Interviewer: The target is a DUF7716 domain-containing protein from Pseudomonas: MAEKKWGGEMVVYENLDILISEFKSLDKFGTLFVNRVQWARYPADAQIFLLVGDDELEDLNDQGCPVLAAENDAEYLLDVELFQSVVELQIEKMPDSAVSDFIFSINYYLENDDFYAPH

The starting binder is a nanobody: QVQLVESGGGLVQAGGSLRLSCAASGFTFKHSRMHWYRQAPGKEREWVAAIRLASGSTHYADSVKGRFTISRDNAKNTVYLQMNSLKPEDTAVYYCNVVIYSARGPNEMYWGQGTQVTVSA

Co-folded model of the target and the binder:
């Protein structure tokens, strides 16, 4: 995971499936960022950027985005703690979930400020 | 219209305490982070503390950890900064800040007008 100590507590996940496979071990105080065009068009293949560390997360540009995320054309997706809750509920209700089911639940939360309950 | 109004600043002796308030209105608290920043004369603005309004988690710069506490009163839409064991180097204008993250549009960021804290030796 993240082992860097200078200015770069950023981990790049090549796709959502990898991120989900590790979701229990993510630092709950981290924040997830994505390129929004990639997430909108190819969410299963979008790179996901995990940023951990108060200094990094609170070093904001004029648009309120962490500088490290902005340098990678990544914008806020979801706090890790909320992501973990979305994934846990999806697995609890539908143990055989595919990546598309997790994408739906993530987007449902983002649109409704509430968790999707599969059935 | 987003508004942030700070209050509670003043003059205090070293070792003393102050409690700053930031009354917030005009946005939904659920998807926002509220911060305290400070700026001393001739220095760049620096981050002090943050609270994530969805989870309630709190975060602090190393220079204030153990001395300052950020908290929130949900019913009053107010964020507080309790500052204890104040030092002359804590002298600054303290600013309340909110960042409202959006997964579908630009982030929004707003600043209060600031409140002066002066800590005398």
């Amino acid at each position: 995971m993240a082992e860097k100590k200078w200015g770069g507590e950023m981990v790049v996940y090549e796709n959502l499936d990898i991120l989900i496979s590790e979701f229990k071990s993510l630092d709950k105080f981290g924040t997830l960022f994505v390129n929004r065009v990639q997430w909108a068009r190819y969410p299963a293949d979008a790179q996901i950027f995990l940023l951990v560390g108060d200094d990094e997360l609170e070093d904001l540009n004029d648009q309120g985005c962490p500088v490290l995320a902005a340098e990678n054309d990544a914008e806020y997706l979801l706090d890790v703690e909320l992501f973990q809750s979305v994934v846990e509920l999806q697995i609890e209700k539908m143990p055989d979930s595919a990546v598309s089911d997790f994408i739906f639940s993530i987007n449902y939360y983002l649109e409704n400020d509430d968790f999707y309950a599969p059935h | 219209q987003v508004q942030l109004v700070e209050s509670g600043g003043g003059l205090v002796q070293a070792g003393g305490s102050l409690r700053l308030s930031c009354a917030a209105s005009g946005f939904t608290f659920k998807h926002s982070r509220m911060h305290w920043y400070r700026q001393a004369p001739g220095k760049e603005r620096e981050w002090v503390a943050a609270i994530r309004l969805a989870s309630g988690s709190t975060h602090y710069a190393d220079s204030v950890k153990g001395r300052f506490t950020i908290s929130r009163d949900n019913a009053k839409n107010t964020v507080y900064l309790q500052m204890n064991s104040l030092k002359p180097e804590d002298t600054a204008v303290y600013y309340c800040n909110v960042v409202i993250y959006s997964a579908r549009g630009p982030n929004e960021m707003y600043w209060g007008q600031g409140t002066q804290v002066t800590v005398s030796a």

Where do they meet?

Designer: The structures and effects described here are computed, so they are plausible predictions that no measurement has confirmed. Numbering runs sequentially along each chain, without an antibody scheme.

The target's site mixes acidic residues, including Asp54, Glu58, Asp79, Glu111 and Asp113, with hydrophobic ones such as Phe29, Tyr76 and Leu110. Of the binder's loops, CDR1 reaches Glu58, Asp79 and Asp113, CDR2 lies against Phe29, and CDR3 stretches from Gly64 to Arg36 and Glu111.

Interviewer: What does Tyr101→Gln do in the binder's CDR3?

Designer: The modelled interaction gets much weaker. Tyrosine rests against target Tyr76 and hydrogen-bonds to the Gly64 backbone. The mutant cannot be placed reliably, so the missing ring is only a suspected cause. The starting design remains the baseline.

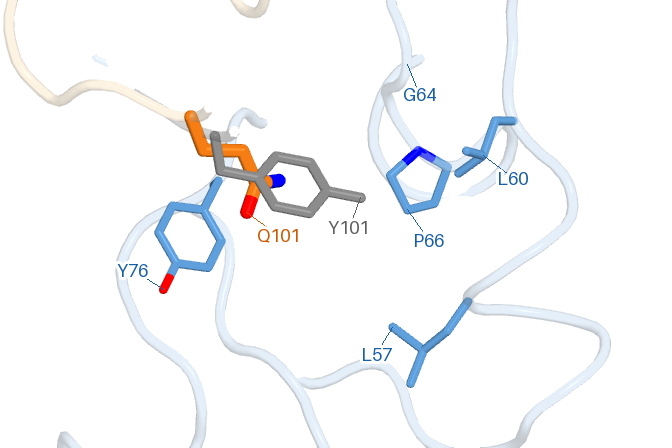
Tyr101→Gln near target Gly64 and Tyr76, with the old side chain gray, the new one orange and target residues blue. These views use one predicted model apiece and draw its polar contacts as dashes; the text goes by what most predictions agree on, which may be fewer bonds.

Interviewer: And His59→Gln, in CDR2?

Designer: This mutant is predicted to bind far more weakly and is dropped. Histidine touches target Phe29 and hydrogen-bonds to Asp54. Glutamine can form hydrogen bonds too, but lacks a ring. With no trustworthy structure of this complex, the explanation stays uncertain.

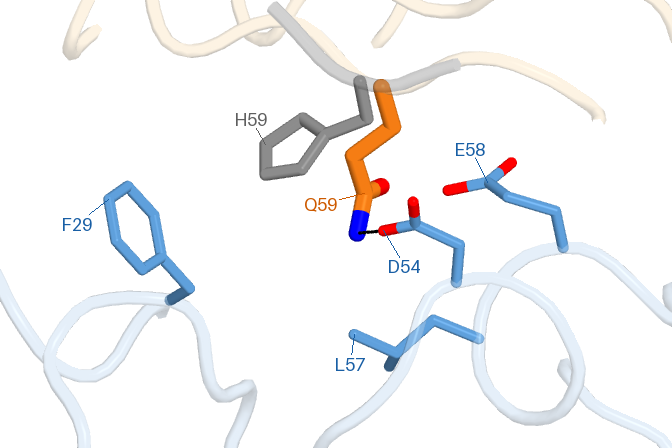
His59→Gln beside target Phe29 and Asp54.

Interviewer: What about Tyr101→Asn?

Designer: Predicted binding weakens, so tyrosine stays. Asparagine touches and hydrogen-bonds to target Tyr76, but the bond to Gly64 goes. Elsewhere, binder Lys30 loses target Asp113, although binder Arg33 gains a salt bridge to target Glu56. Both amides fare poorly at 101, suggesting that a large ring fits better.

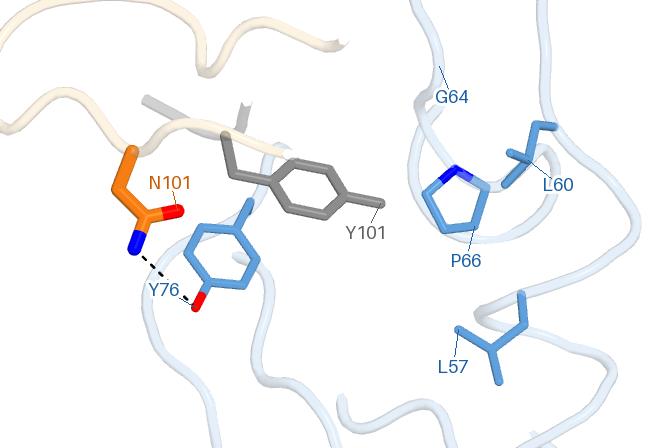
Tyr101→Asn with target Gly64, Pro66 and Tyr76.

Interviewer: How does Arg52→Lys in CDR2 fare together with Ala103→Tyr in CDR3?

Designer: The modelled interaction gets stronger, and this becomes the baseline. Lysine keeps arginine's hydrogen bond to the target's Phe29 backbone, adds others to the Gly30 backbone and Thr31, and forms a salt bridge with Glu56. Its compact charged tip may suit that cluster of oxygens.

Binder Tyr103 retains alanine's contacts with target Arg36 and Leu110 and adds a hydrogen bond to Glu111. Since the mutations arrive together, neither can take the credit alone.

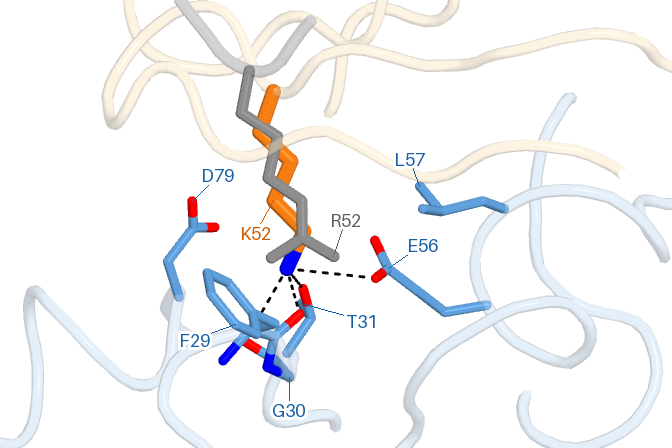
Arg52→Lys among target Phe29, Gly30, Thr31 and Glu56.

Interviewer: Suppose Arg33→Ile, in CDR1, is combined with Lys52→Arg.

Designer: That mutant is predicted to bind more weakly and is set aside. Isoleucine keeps contact with target Leu57 but gives up a hydrogen bond to Thr31 and salt bridges to Glu56 and Asp79. Binder Arg52 pairs with both acids, yet lacks lysine's bond to target Gly30. Either mutation could be responsible.

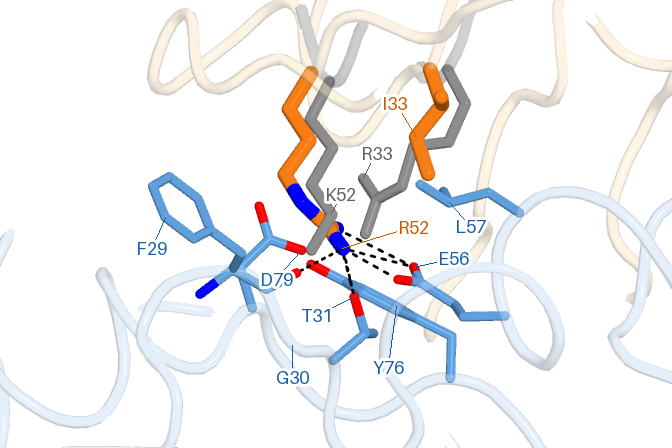
Lys52→Arg and Arg33→Ile near target Gly30, Thr31, Glu56 and Asp79.

Interviewer: What happens with Arg104→His in CDR3?

Designer: It is predicted to bind more tightly, and histidine joins the baseline. Arginine's salt bridge to target Glu111 gives way to packing against that residue and a hydrogen bond to the Leu110 backbone. Binder Tyr103 also settles against target Arg36. Close fit may matter more here than opposite charge.

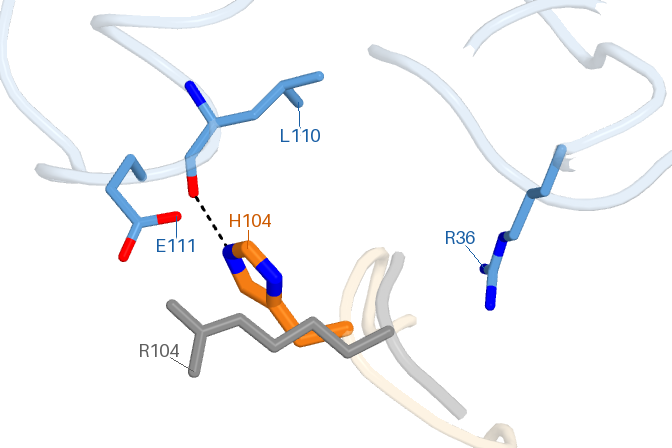
Arg104→His beside target Arg36, Leu110 and Glu111.

Interviewer: And Tyr101→Phe with His104→Asn?

Designer: The modelled interaction gets weaker, so neither is kept. Phenylalanine still lies against target Phe33 and Tyr76, but cannot make the hydrogen bond to Glu56 that tyrosine has in this baseline. Asparagine loses histidine's contacts with target Leu110 and Glu111 and only grazes Arg36. The effects cannot be separated.

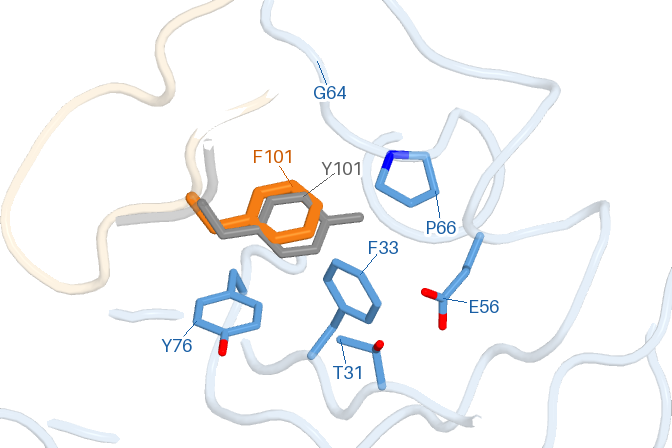
Tyr101→Phe among target Phe33, Glu56 and Tyr76.

Interviewer: What does Ser57→Tyr do in CDR2?

Designer: Predicted binding tightens, making this the new baseline. Serine touches only target Phe29, whereas tyrosine spans Phe29 and Leu57, probably covering more hydrophobic surface. Nearby, binder His59 trades its contact with target Leu57 for packing and hydrogen bonds with Asp54, which may also help.

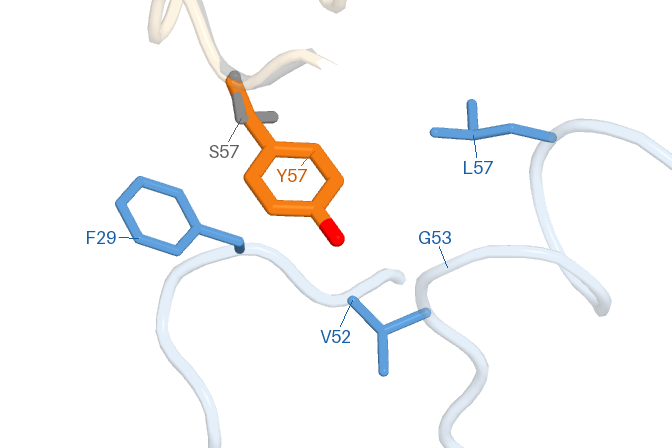
Ser57→Tyr near target Phe29 and Leu57.

Interviewer: How about Tyr103→Phe?

Designer: The modelled interaction is about the same, and tyrosine stays. Either ring now nestles among target Arg36, Trp39, Leu77 and Leu110, while the binder's backbone hydrogen-bonds to Arg36. The hydroxyl appears dispensable in this setting.

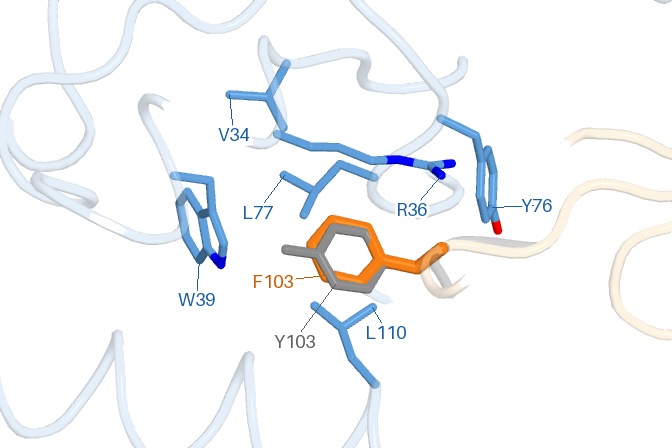
Tyr103→Phe among target Arg36, Trp39, Leu77 and Leu110.

Interviewer: And Gly105→Asp, further along CDR3?

Designer: Predicted binding hardly moves, so the baseline stands. An acid might seem a natural partner for target Arg36, but aspartate makes only the backbone hydrogen bond that glycine already provides. Binder Asn107 loses its bond to target Gly64, while binder His59 regains contact with target Leu57.

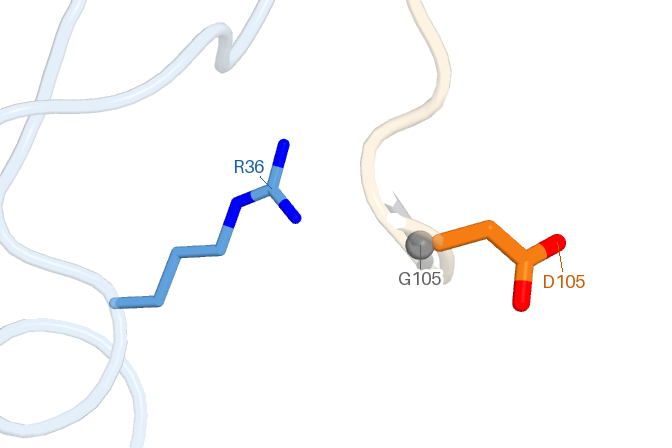
Gly105→Asp beside target Arg36.

Interviewer: What comes of pairing Tyr57→Thr with Tyr103→Ile?

Designer: The pair is predicted to bind more weakly, and both tyrosines remain. Threonine touches target Phe29 but no longer Leu57. Isoleucine keeps only target Leu110, losing Trp39, Leu77 and Arg36, including the backbone hydrogen bond. These smaller, branched side chains seem to cover less than the rings, though each one's share of the loss is unknown.

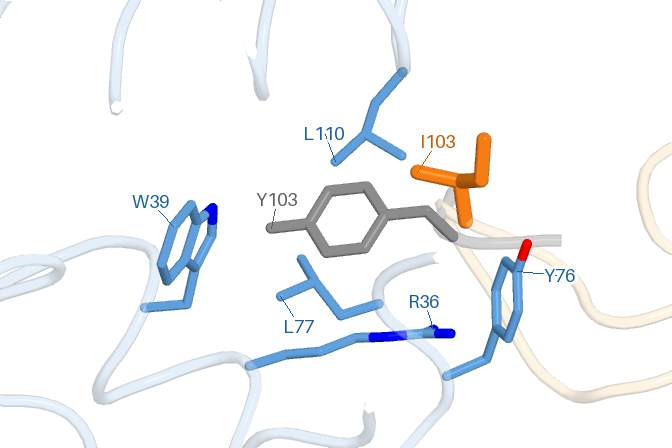
Tyr103→Ile with target Arg36, Trp39, Leu77 and Leu110.

Interviewer: What about Met109→Leu in CDR3?

Designer: There is no appreciable change in predicted binding, and methionine stays. Both side chains touch target Gly64, and leucine adds Gln63. Binder Asn107 moves its hydrogen bond from the target's Gly64 backbone to that of Gln63, apparently an even exchange.

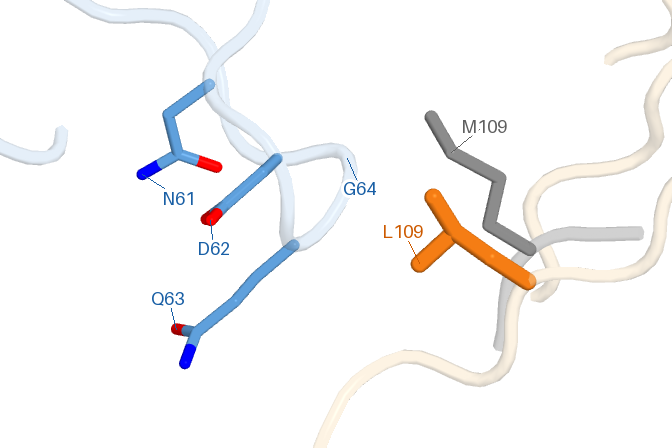
Met109→Leu near target Gln63 and Gly64.

Interviewer: How does Arg33→Ile fare on its own?

Designer: The modelled interaction holds about level, so the baseline keeps arginine. The polar bonds to target Thr31, Glu56 and Asp79 disappear, while contact with Leu57 persists. New packing of binder His59 on target Leu57, and binder Met109 on target Asp62, may compensate. This points toward Lys52→Arg as the costly half of the earlier pair, although the baseline has since changed.

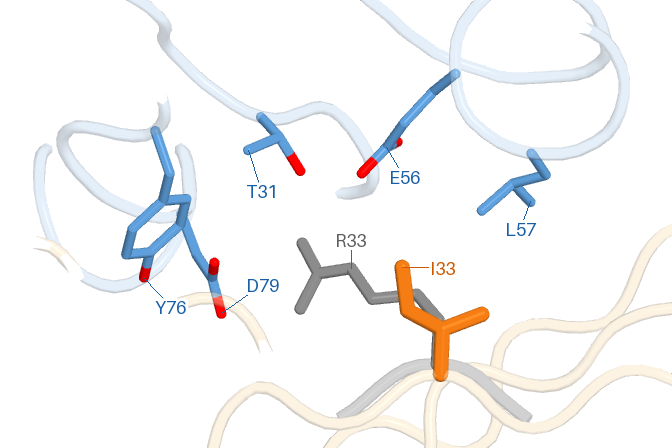
Arg33→Ile among target Thr31, Glu56, Leu57 and Asp79.

Interviewer: And Lys52→Asn?

Designer: Much weaker binding is predicted, and lysine stays. The short, neutral asparagine loses the bonds to target Phe29, Gly30, Thr31 and Glu56, bonding instead to Glu81 and the Lys28 backbone. The whole binder shifts, and its Lys30 lets go of target Tyr109 and Asp113. Lysine's reach and charge at 52 probably help hold the binder in position.

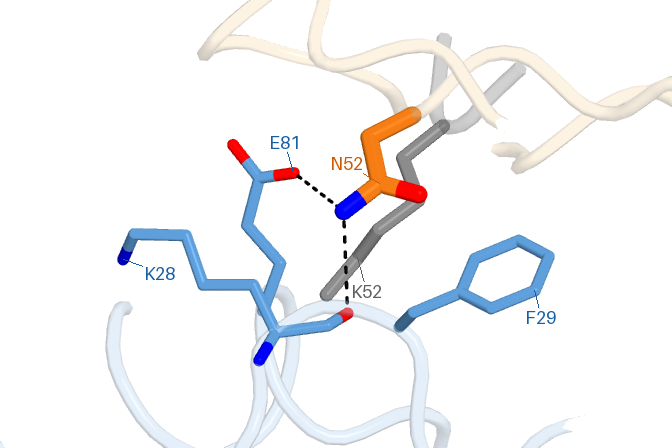
Lys52→Asn near target Lys28, Phe29 and Glu81, with the old binder laid onto the new pose.

Interviewer: What does Tyr57→Phe do?

Designer: It leaves predicted binding essentially unchanged and is not adopted. Phenylalanine covers target Phe29 and Leu57 as tyrosine does, which suggests that the ring accounts for the advantage over serine.

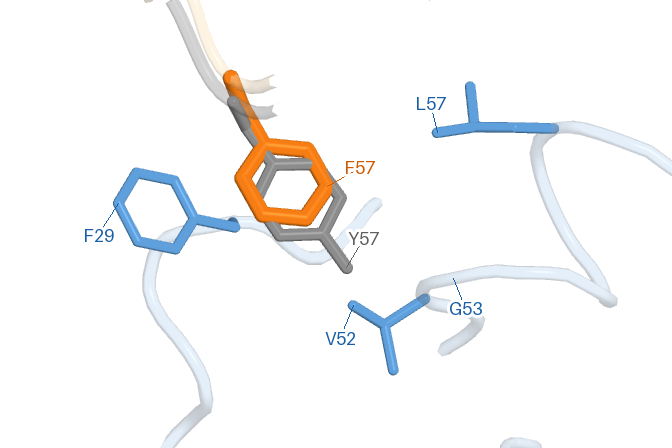
Tyr57→Phe beside target Phe29 and Leu57.

Interviewer: How about Gly105→Glu?

Designer: The modelled interaction is much as before, so glycine remains. Like aspartate, glutamate keeps the backbone hydrogen bond to target Arg36, and binder Asn107 loses its bond to target Gly64. Even this longer acid forms no salt bridge.

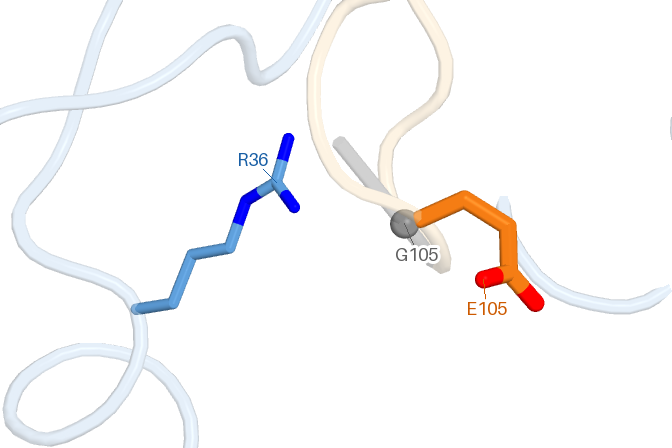
Gly105→Glu next to target Arg36.

Interviewer: Suppose Lys52→Arg comes with Tyr103→Leu.

Designer: The modelled interaction gets far weaker, and the mutant is discarded. Arginine keeps the bond to target Phe29 and pairs with Asp79, but loses Gly30, Thr31 and Glu56. Leucine touches only target Trp39, giving up Arg36, Leu77 and Leu110. The binder also shifts, breaking the salt bridge from its Lys30 to target Asp113. Disturbing both loops at once may explain the size of the loss.

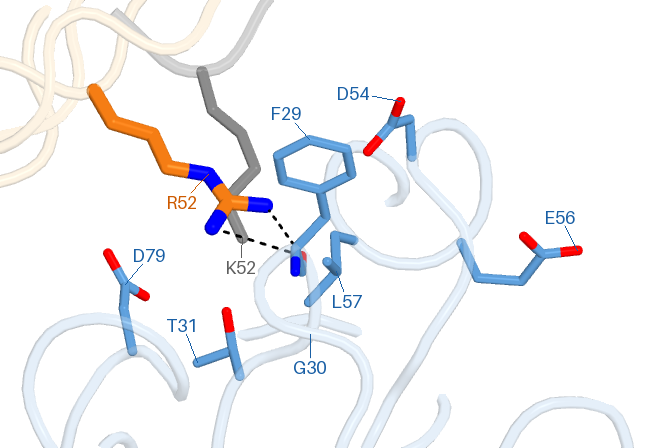
Lys52→Arg among target Phe29, Gly30, Thr31, Glu56 and Asp79.

Interviewer: And Ser102→Gln in CDR3?

Designer: Predicted binding is about equal, and serine stays. Either residue hydrogen-bonds to target Arg36 through its backbone, which may be why the side chain matters little. Binder His104 gains a hydrogen bond to target Glu111 without evident benefit.

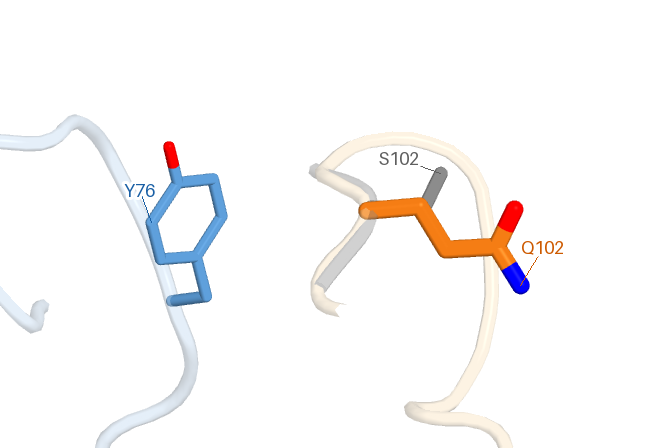
Ser102→Gln near target Tyr76.

Interviewer: Which design comes out best overall?

Designer: The one carrying Arg52→Lys, Ser57→Tyr, Ala103→Tyr and Arg104→His. It is predicted to bind far more tightly than the start, with a confidently modelled interface. Its sequence is: QVQLVESGGGLVQAGGSLRLSCAASGFTFKHSRMHWYRQAPGKEREWVAAIKLASGYTHYADSVKGRFTISRDNAKNTVYLQMNSLKPEDTAVYYCNVVIYSYHGPNEMYWGQGTQVTVSA

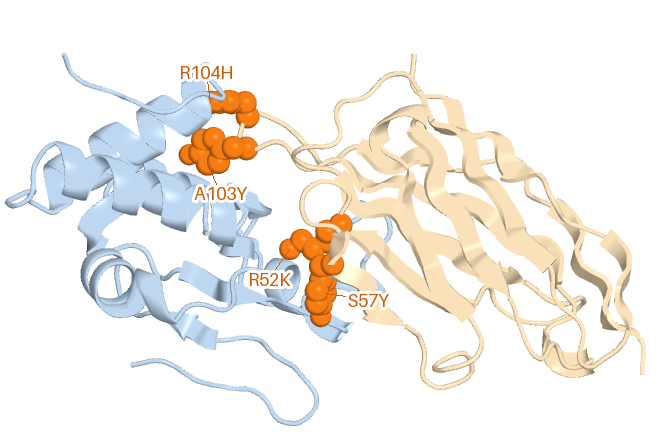
The whole final complex, with the target pale blue, the binder pale orange and side chains that differ from the start as orange spheres.

Interviewer: So what does this target want from a binder?

Designer: The predictions favor aromatic rings at binder position 57, across target Phe29 and Leu57, and at 103, among target Arg36, Trp39, Leu77 and Leu110. Tyrosine or phenylalanine serves at either. They also favor binder Tyr101 against target Phe33 and Tyr76.

Among polar residues, they favor lysine at 52 for the target's Phe29 to Thr31 stretch and Glu56, histidine at 59 for target Asp54, and histidine at 104 for the target's Leu110 backbone. Charge pairing alone is a poor guide, since binder Arg33 gives up its salt bridges at little predicted cost. Binder positions 102 and 105, which bond through their backbones, tolerate the replacements tried, as does 109.

The predictions argue against amides at 101, glutamine at 59 and asparagine at 52. Arginine at 52, threonine at 57, aliphatic side chains at 103 and asparagine at 104 also look unfavorable, though that evidence comes from paired mutations.